The target was a DUF736 domain-containing protein from Alphaproteobacteria: MSSKLASLTKNDKDIFVGTLATMAVRTRISIVPNAKAHGDQPDYRIFANGDYEIGAAWKKMSETTGNEYLSVKMAAPELGAMAIYANVIALDQIGEDNVTHLMLWSAREPQASASQMAA

The starting binder was a nanobody, numbered sequentially along its chain: QLQLVESGGGLVQPGGSLRLSCEASGFTVSDYIMGWYRQAPGKQRELVAFINNIGDTDYADSVKGRFTISRDNAKNTVYLQMNSLRPEDTAIYYCAALIPRGPDLNTYWGKGTPVTVSS

This is the structural model for those sequences.
Amino acid sequence: MSSKLASLTKNDKDIFVGTLATMAVRTRISIVPNAKAHGDQPDYRIFANGDYEIGAAWKKMSETTGNEYLSVKMAAPELGAMAIYANVIALDQIGEDNVTHLMLWSAREPQASASQMAA
Amino acid sequence: QLQLVESGGGLVQPGGSLRLSCEASGFTVSDYIMGWYRQAPGKQRELVAFINNIGDTDYADSVKGRFTISRDNAKNTVYLQMNSLRPEDTAIYYCAALIPRGPDLNTYWGKGTPVTVSS
């Protein structure tokens, strides 16, 4: 399942901005570099409405294509009881001052591929 | 074989309307993110609108309030209703299917349908 959660624009300061839209929530978000990221720390932090942290992201490389993407985890009371997992993926064709990336919902939690459960 | 066939383009006066159609075969339009892009002479192809699998839509700022993306699942067809057309809307319009494969996103294109807005 590949629901689009956000259309994002990446700016010159490596910040992604757009609107997070789910069935329950519509809010502005920013994905902002974490300047001191190392080890298991996230590469980015995710904020709603400028200053309310709702999640984090990690740079990953696709094993199939070698393309970079962001692995996203968001959790906040306003998003519901369960964390939301997603990938931020660059669009192939990008005009200036337009959407550059999509945030696509992922059904998988870490480790879910080995132990997928029926509902 | 995946195919996208656009139609409905043509010559129209400023302020006029056109409806573009994109009939898909080889896949179901409601399973993926469908979109419209356009390319004006001498410019890069740019996003116009998306519709996702649950019917959520997103638009480029330049077309908000004038263009509407929709879909008819029974006809496996996506539409772009273009109102209040302006000369700067002149372009070749392309239907697109954005098909995720893990953390990658494959974009499949139609051949395009030309739209000219001129006095």
């Amino acid at each position: 399942m590949s629901s689009k959660l956000a259309s994002l624009t990446k700016n010159d300061k490596d910040i992604f901005v757009g609107t997070l839209a789910t069935m329950a929530v519509r809010t502005r978000i920013s994905i902002v570099p974490n300047a001191k990221a190392h080890g298991d720390q996230p590469d980015y932090r995710i904020f709603a409405n400028g200053d309310y942290e709702i999640g984090a992201a990690w740079k990953k490389m696709s094993e199939t294509t070698g393309n970079e993407y962001l692995s996203v985890k968001m959790a906040a009371p306003e998003l519901g009881a369960m964390a939301i997992y997603a990938n931020v993926i660059a669009l192939d064709q990008i005009g200036e001052d337009n959407v550059t990336h999509l945030m696509l919902w992922s059904a998988r939690e870490p480790q879910a591929s080995a132990s997928q459960m029926a509902a | 074989q995946l195919q996208l066939v656009e139609s409905g383009g043509g010559l129209v006066q400023p302020g006029g309307s056109l409806r573009l159609s994109c009939e898909a075969s080889g896949f179901t339009v409601s399973d993926y993110i469908m979109g419209w892009y356009r390319q004006a002479p001498g410019k890069q192809r740019e996003l116009v609108a998306f519709i996702n699998n649950i019917g959520d839509t997103d638009y480029a700022d330049s077309v908000k309030g004038r263009f509407t993306i929709s879909r008819d699942n029974a006809k496996n067809t996506v539409y772009l209703q273009m109102n209040s057309l302006r000369p700067e809307d002149t372009a070749i319009y392309y239907c697109a299917a954005l098909i995720p494969r893990g953390p990658d996103l494959n974009t499949y294109w139609g051949k395009g349908t030309p739209v000219t807005v001129s006095s």

All structures and binding effects here came from model predictions, and experiments might show something different.

The first mutant carried D58Y, in the binder's CDR2, where the aspartate had formed a salt bridge with target K4 and a hydrogen bond with target S7. Against the starting design, our first incumbent, predicted binding was weaker. The model could not place this mutant reliably, so we can only infer that the lost polar contacts or the bulky ring were responsible.

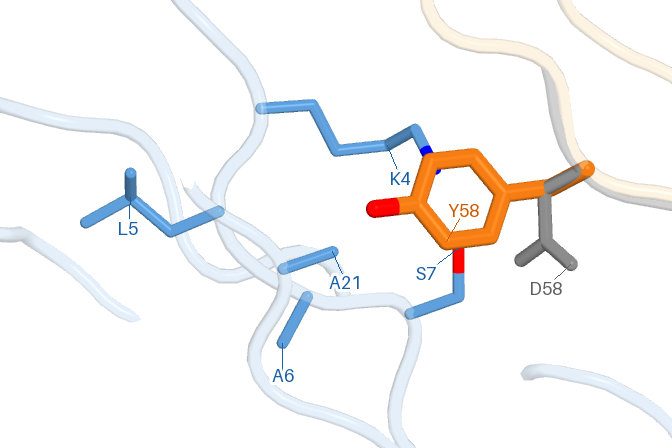
D58Y is laid onto the earlier pose near target K4 and S7, with the old side chain gray, the new one orange and target residues blue. Each close-up shows one of several predicted models, with close polar atoms joined by dashes; a bond that most other predictions lack is treated as absent in the text.

Back on the starting design came N52D, at a CDR2 asparagine that only grazed target K4. The effect on predicted binding was positive, and this mutant became the incumbent. D52 now rested against K4, plausibly because a negative side chain suited the lysine's positive charge, although no salt bridge appeared in this structure.

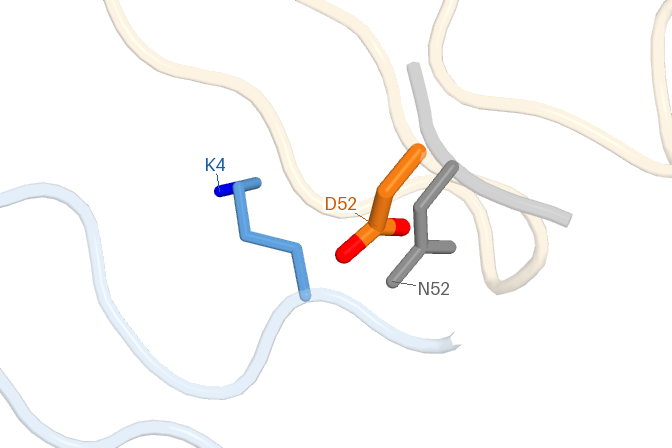
N52D is shown beside target K4.

D58Y was then tried with D52 in place, again replacing the aspartate that bonded to target K4 and S7. The model reported severely impaired binding. The nanobody sat in a different pose, with Y58 hydrogen-bonding to target K4 and lying against L91 and L102. Those contacts apparently could not make up for the arrangement that was lost.

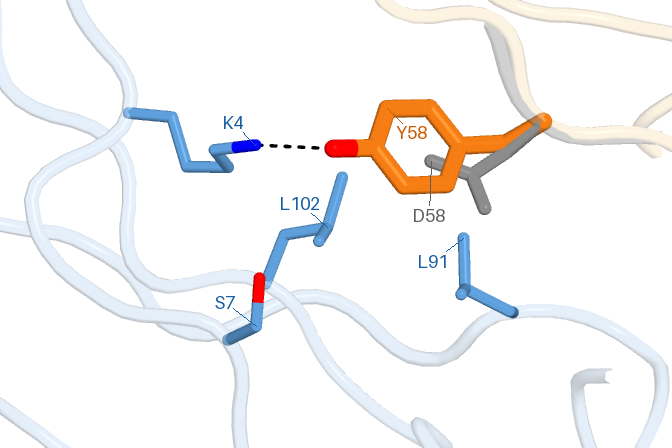
D58Y is shown with target K4, S7, L91 and L102, the old binder laid onto the new pose.

The next mutant combined D58G with L105R and T107V in CDR3. D58 had held target K4 and S7, L105 had brushed the target's hydrophobic I89, L91, L102 and L104, and T107 had hydrogen-bonded to target D92. Here's what the trio did to this binder: it sharply lowered predicted affinity. No dependable pose emerged. Two polar side chains had gone and a charge had arrived beside a greasy patch, and any of these could have hurt.

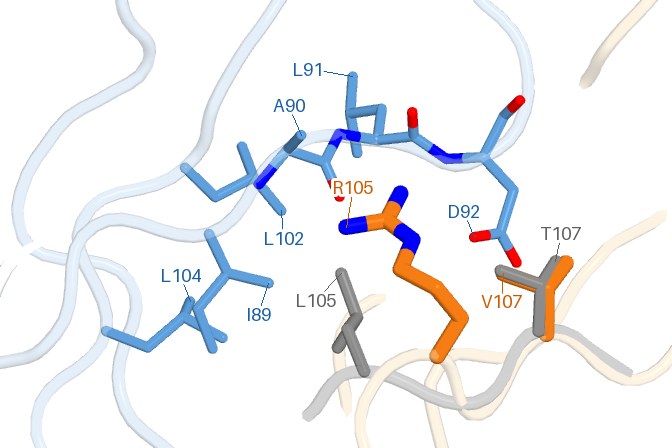
L105R and T107V are laid onto the earlier pose near target I89, L91, D92 and L104.

Then came D31I with D104M. In CDR1, D31 had made only light contact with target M1 and S2, while in CDR3, D104 had hydrogen-bonded to target S62 and T65. Set against the incumbent, this mutant's computed affinity came out far behind. I31 made a backbone hydrogen bond to target S2, but M104 merely leaned on S62 and T65, and binder P103 lost its contact with S62. Methionine is a poor partner for hydroxyl groups, which offered a likely explanation, though the two substitutions were not separated.

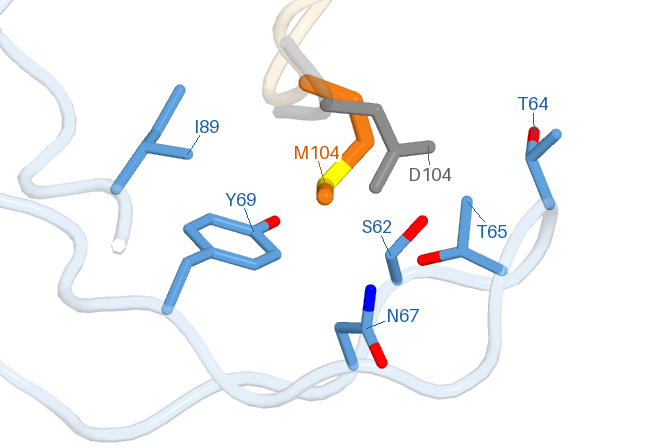
D104M is shown among target S62, T64, T65 and N67.

Another pair was D58N and N106D. The first removed the charge from the partner of target K4 and S7, and the second changed a CDR3 residue with no lasting target contact. Against the incumbent, predicted binding was about equivalent, and neither substitution was kept. N58 only skimmed target S7 and V99, but binder D52 gained a salt bridge to K4, and binder F50 settled against that lysine. One aspartate may have covered for the other.

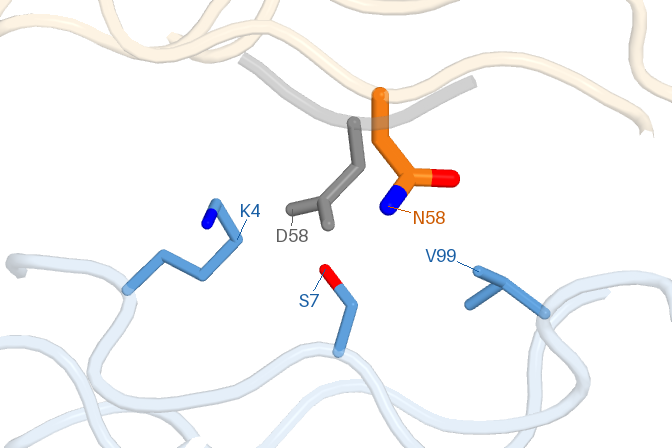
D58N is shown with target K4, S7 and V99.

N53F, P103G and D104R arrived together. N53, in CDR2, had lightly touched the target's first four residues, P103 had rested on target S62 and Y69, and D104 had bonded to S62 and T65. The effect on modelled binding was strongly negative. Without a trustworthy pose, contacts could not explain it. Replacing a short hydrogen-bond acceptor with a long, positive arginine at 104 was one suspect among three.

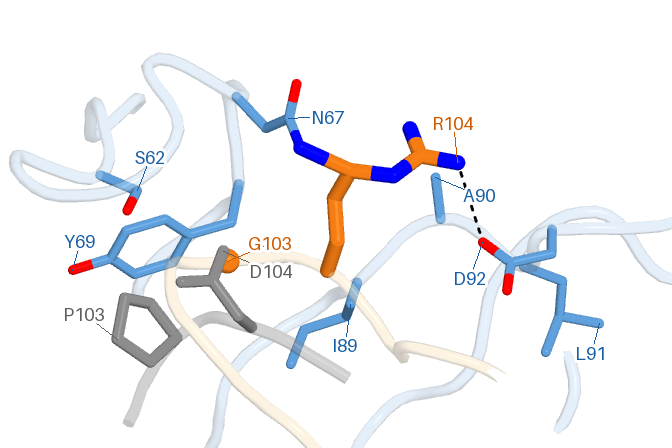
D104R and P103G are shown near target S62, N67, Y69 and I89.

The following mutant carried D58T, P103Y and L105V. These replaced the aspartate bonded to target K4 and S7, the proline against S62 and Y69, and the leucine loosely covering the target's hydrophobic patch. The model's output was greatly impaired binding. Yet T58 hydrogen-bonded to K4 and S7, Y103 lay against target Y69 and N87, and V105 met target I89. The salt bridge to K4 passed to binder D56, while binder P100 came away from target L104. With so many contacts replaced, the structure did not readily explain so large a drop.

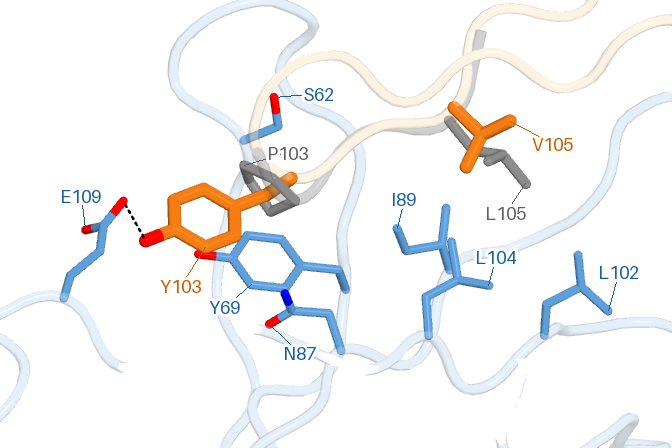
P103Y and L105V are shown with target S62, Y69, N87 and I89.

Next were N53S, at the asparagine grazing the target's N-terminus, and D104E, at the aspartate bonded to target S62 and T65. Predicted affinity came out behind that of the incumbent, which still carried only N52D. E104 kept both hydrogen bonds, but binder P103 lost its contact with S62, and S53 only brushed target M1 and S2. The longer acid may have nudged CDR3, or serine may have been too short to serve at 53.

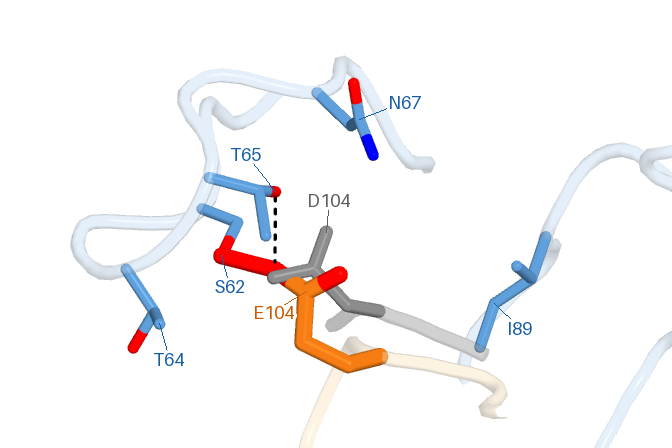
D104E is shown among target S62, T64, T65 and N67.

P103G was then paired with T107R. The proline had sat against target S62 and Y69, and the threonine had hydrogen-bonded to target D92. Against the incumbent, predicted binding was stronger, and both substitutions were carried forward. R107 formed a salt bridge with D92, while G103 hardly touched the target. The pose shifted: binder framework residues Y37 and L47 gained a hydrogen bond to D92 and contact with target L91, respectively, and binder D58 lost its salt bridge to K4. The new charge pair probably helped, perhaps with glycine letting the loop adjust, but neither was tested alone.

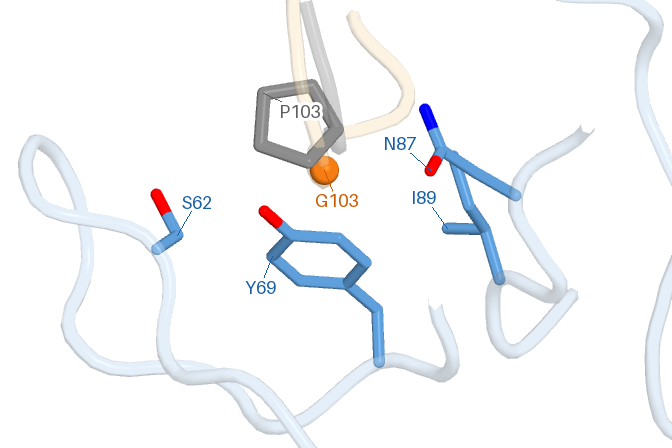
P103G is shown with target S62, Y69, N87 and I89.

On this new incumbent came N53R and the reversion R107T. By now N53 lay against target S3 and hydrogen-bonded to the backbone of K4, while R107 paired with target D92. The effect on computed binding was negative. The pose moved again, leaving R53 against target M1 and T107 with a backbone hydrogen bond to D92, and binder Y37 let go of D92. That fitted a useful role for R107, although the contacts lost at 53 could also have mattered.

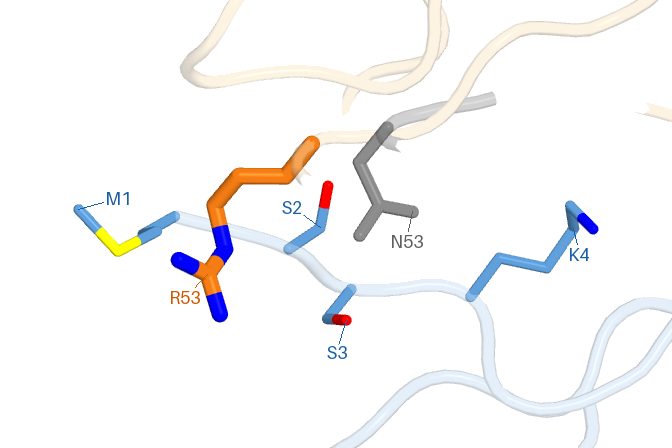
N53R is shown beside target M1, S2, S3 and K4.

The next mutant combined N53D, L105I and N106L. N53 had engaged target S3 and the K4 backbone, L105 had only skimmed the hydrophobic patch, and N106 had no consistent partner. The model predicted improved binding, so all three entered the incumbent. D53 kept the earlier contacts and added a hydrogen bond to S3. I105 nestled against target I89 and L104, and binder F50 gained contact with target K4 and L102. L106 still had no stable contact, so a better fit at 53 or 105 seemed the likelier cause.

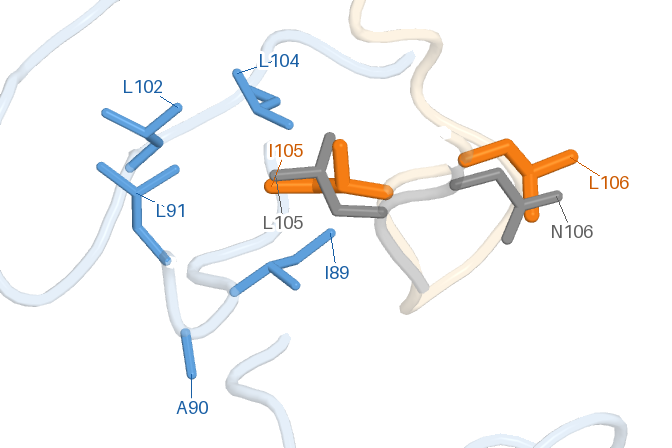
L105I and N106L are shown with target I89, L91, L102 and L104.

G102I came alone, at a CDR3 glycine whose backbone had hydrogen-bonded to target N87. Here's what it did: it lowered predicted affinity a great deal. I102 lay against target R108 instead, and binder Y37 lost its hydrogen bond to target D92. Binder D61 also ended up near the like-charged target D97. A branched side chain probably could not fit the space or backbone shape that glycine allowed, with consequences across the interface.

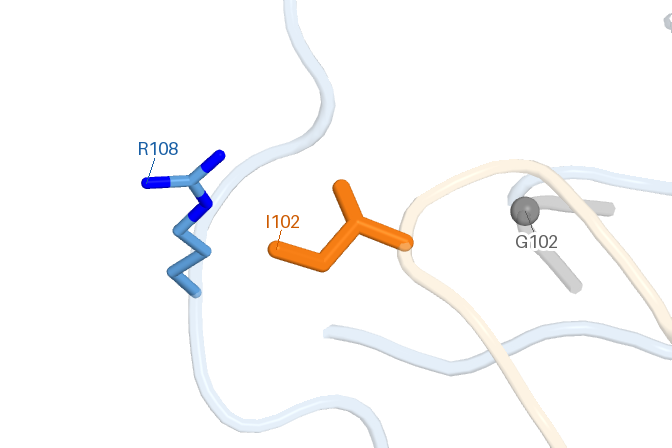
G102I is shown with target R108, the old binder laid onto the new pose.

Then came D53E and D56N in CDR2. D53 had bonded to target S3 and the K4 backbone, and D56 had formed a salt bridge with target R26. Set against the incumbent, modelled affinity came out behind. E53 still bonded to S3 but no longer to the K4 backbone, and N56 only grazed target A21 and R26. Both swaps were chemically modest, yet the extra length at one site or the missing charge at the other apparently mattered.

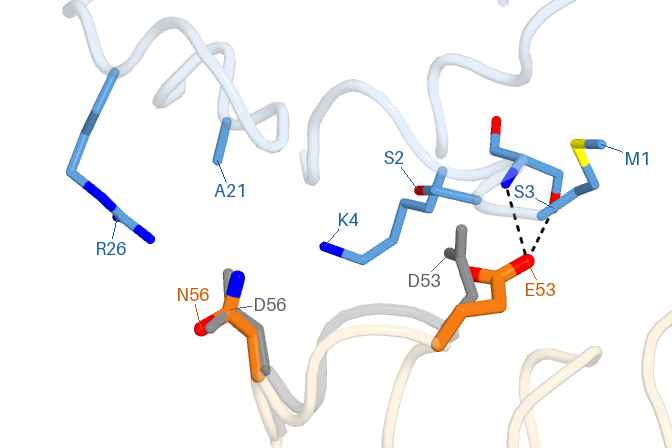
D53E and D56N are shown with target S2, S3, K4, A21 and R26.

I105L restored leucine where the binder's isoleucine had pressed against target I89 and L104. Against the incumbent, expected binding was weaker. Leucine again made only glancing contact with the patch, and binder D58 and D61 lost hydrogen bonds to target S7 and I94, respectively. This mutant isolated position 105. Since the two side chains are isomers, isoleucine's advantage probably came from its shape, with the branch closer to the backbone.

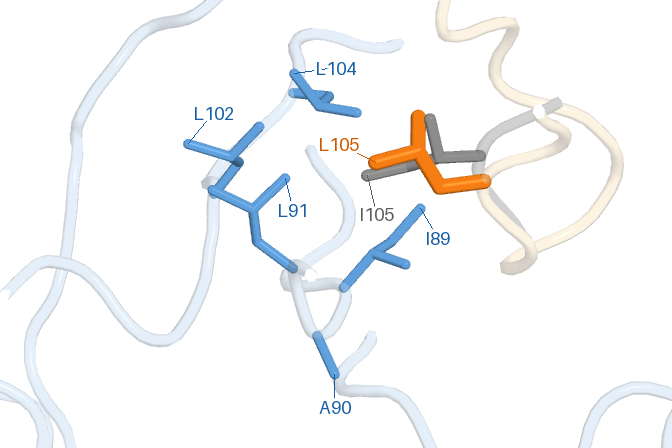
I105L is shown with target I89, A90, L91, L102 and L104.

Another mutant carried D31L, I54S and P100V, one in each CDR. D31 had rested on target M1 and shared a backbone hydrogen bond with S2, I54 had brushed target A21 and R26, and P100 had sat against target S2 and L104. The effect on predicted binding was strongly negative. L31 scarcely reached M1, S54 had no lasting contact, and V100 kept only L104. Binder I33 also left target K4, suggesting a looser grip on the target's N-terminus, though no single substitution could be blamed.

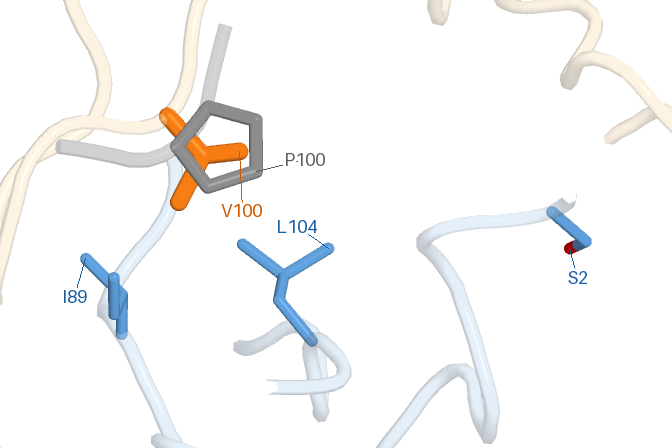
P100V is shown with target S2, I89 and L104.

The best design overall therefore carried N52D, N53D, P103G, L105I, N106L and T107R. It was predicted to bind far better than the start, with a confidently modelled interface.

Its sequence was: QLQLVESGGGLVQPGGSLRLSCEASGFTVSDYIMGWYRQAPGKQRELVAFIDDIGDTDYADSVKGRFTISRDNAKNTVYLQMNSLRPEDTAIYYCAALIPRGGDILRYWGKGTPVTVSS

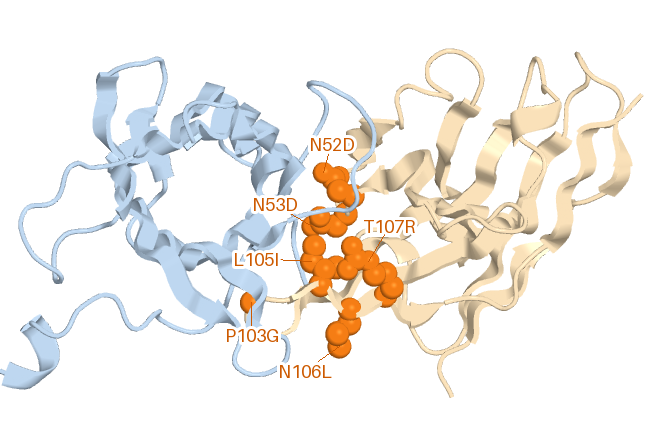
The final complex is shown with the target pale blue, the binder pale orange and the side chains that differ from the start as orange spheres.

So what did this target want from a binder? In CDR2, the predictions favored short acidic side chains: D52 paired with target K4, D53 bonded to S3 and the K4 backbone, D56 paired with R26, and D58 bonded to S7. In CDR3, they favored aspartate at 104 for target S62 and T65, glycine at 102 for a backbone bond to N87, and isoleucine at 105 against target I89 and L104. Arginine at 107, introduced together with glycine at 103, complemented target D92. Around these, binder Y37, L47, F50 and D61 held the target loop running from L91 to N98, while binder D31, I33 and P100 held its N-terminus.

The clearest things to avoid, each tested alone, were tyrosine at binder position 58, isoleucine at 102 and leucine at 105. More tentatively, because the substitutions came in groups, the predictions disfavored replacing D104, neutralizing D56, putting a charge beside the hydrophobic patch, or loosening the contacts with the target's first few residues.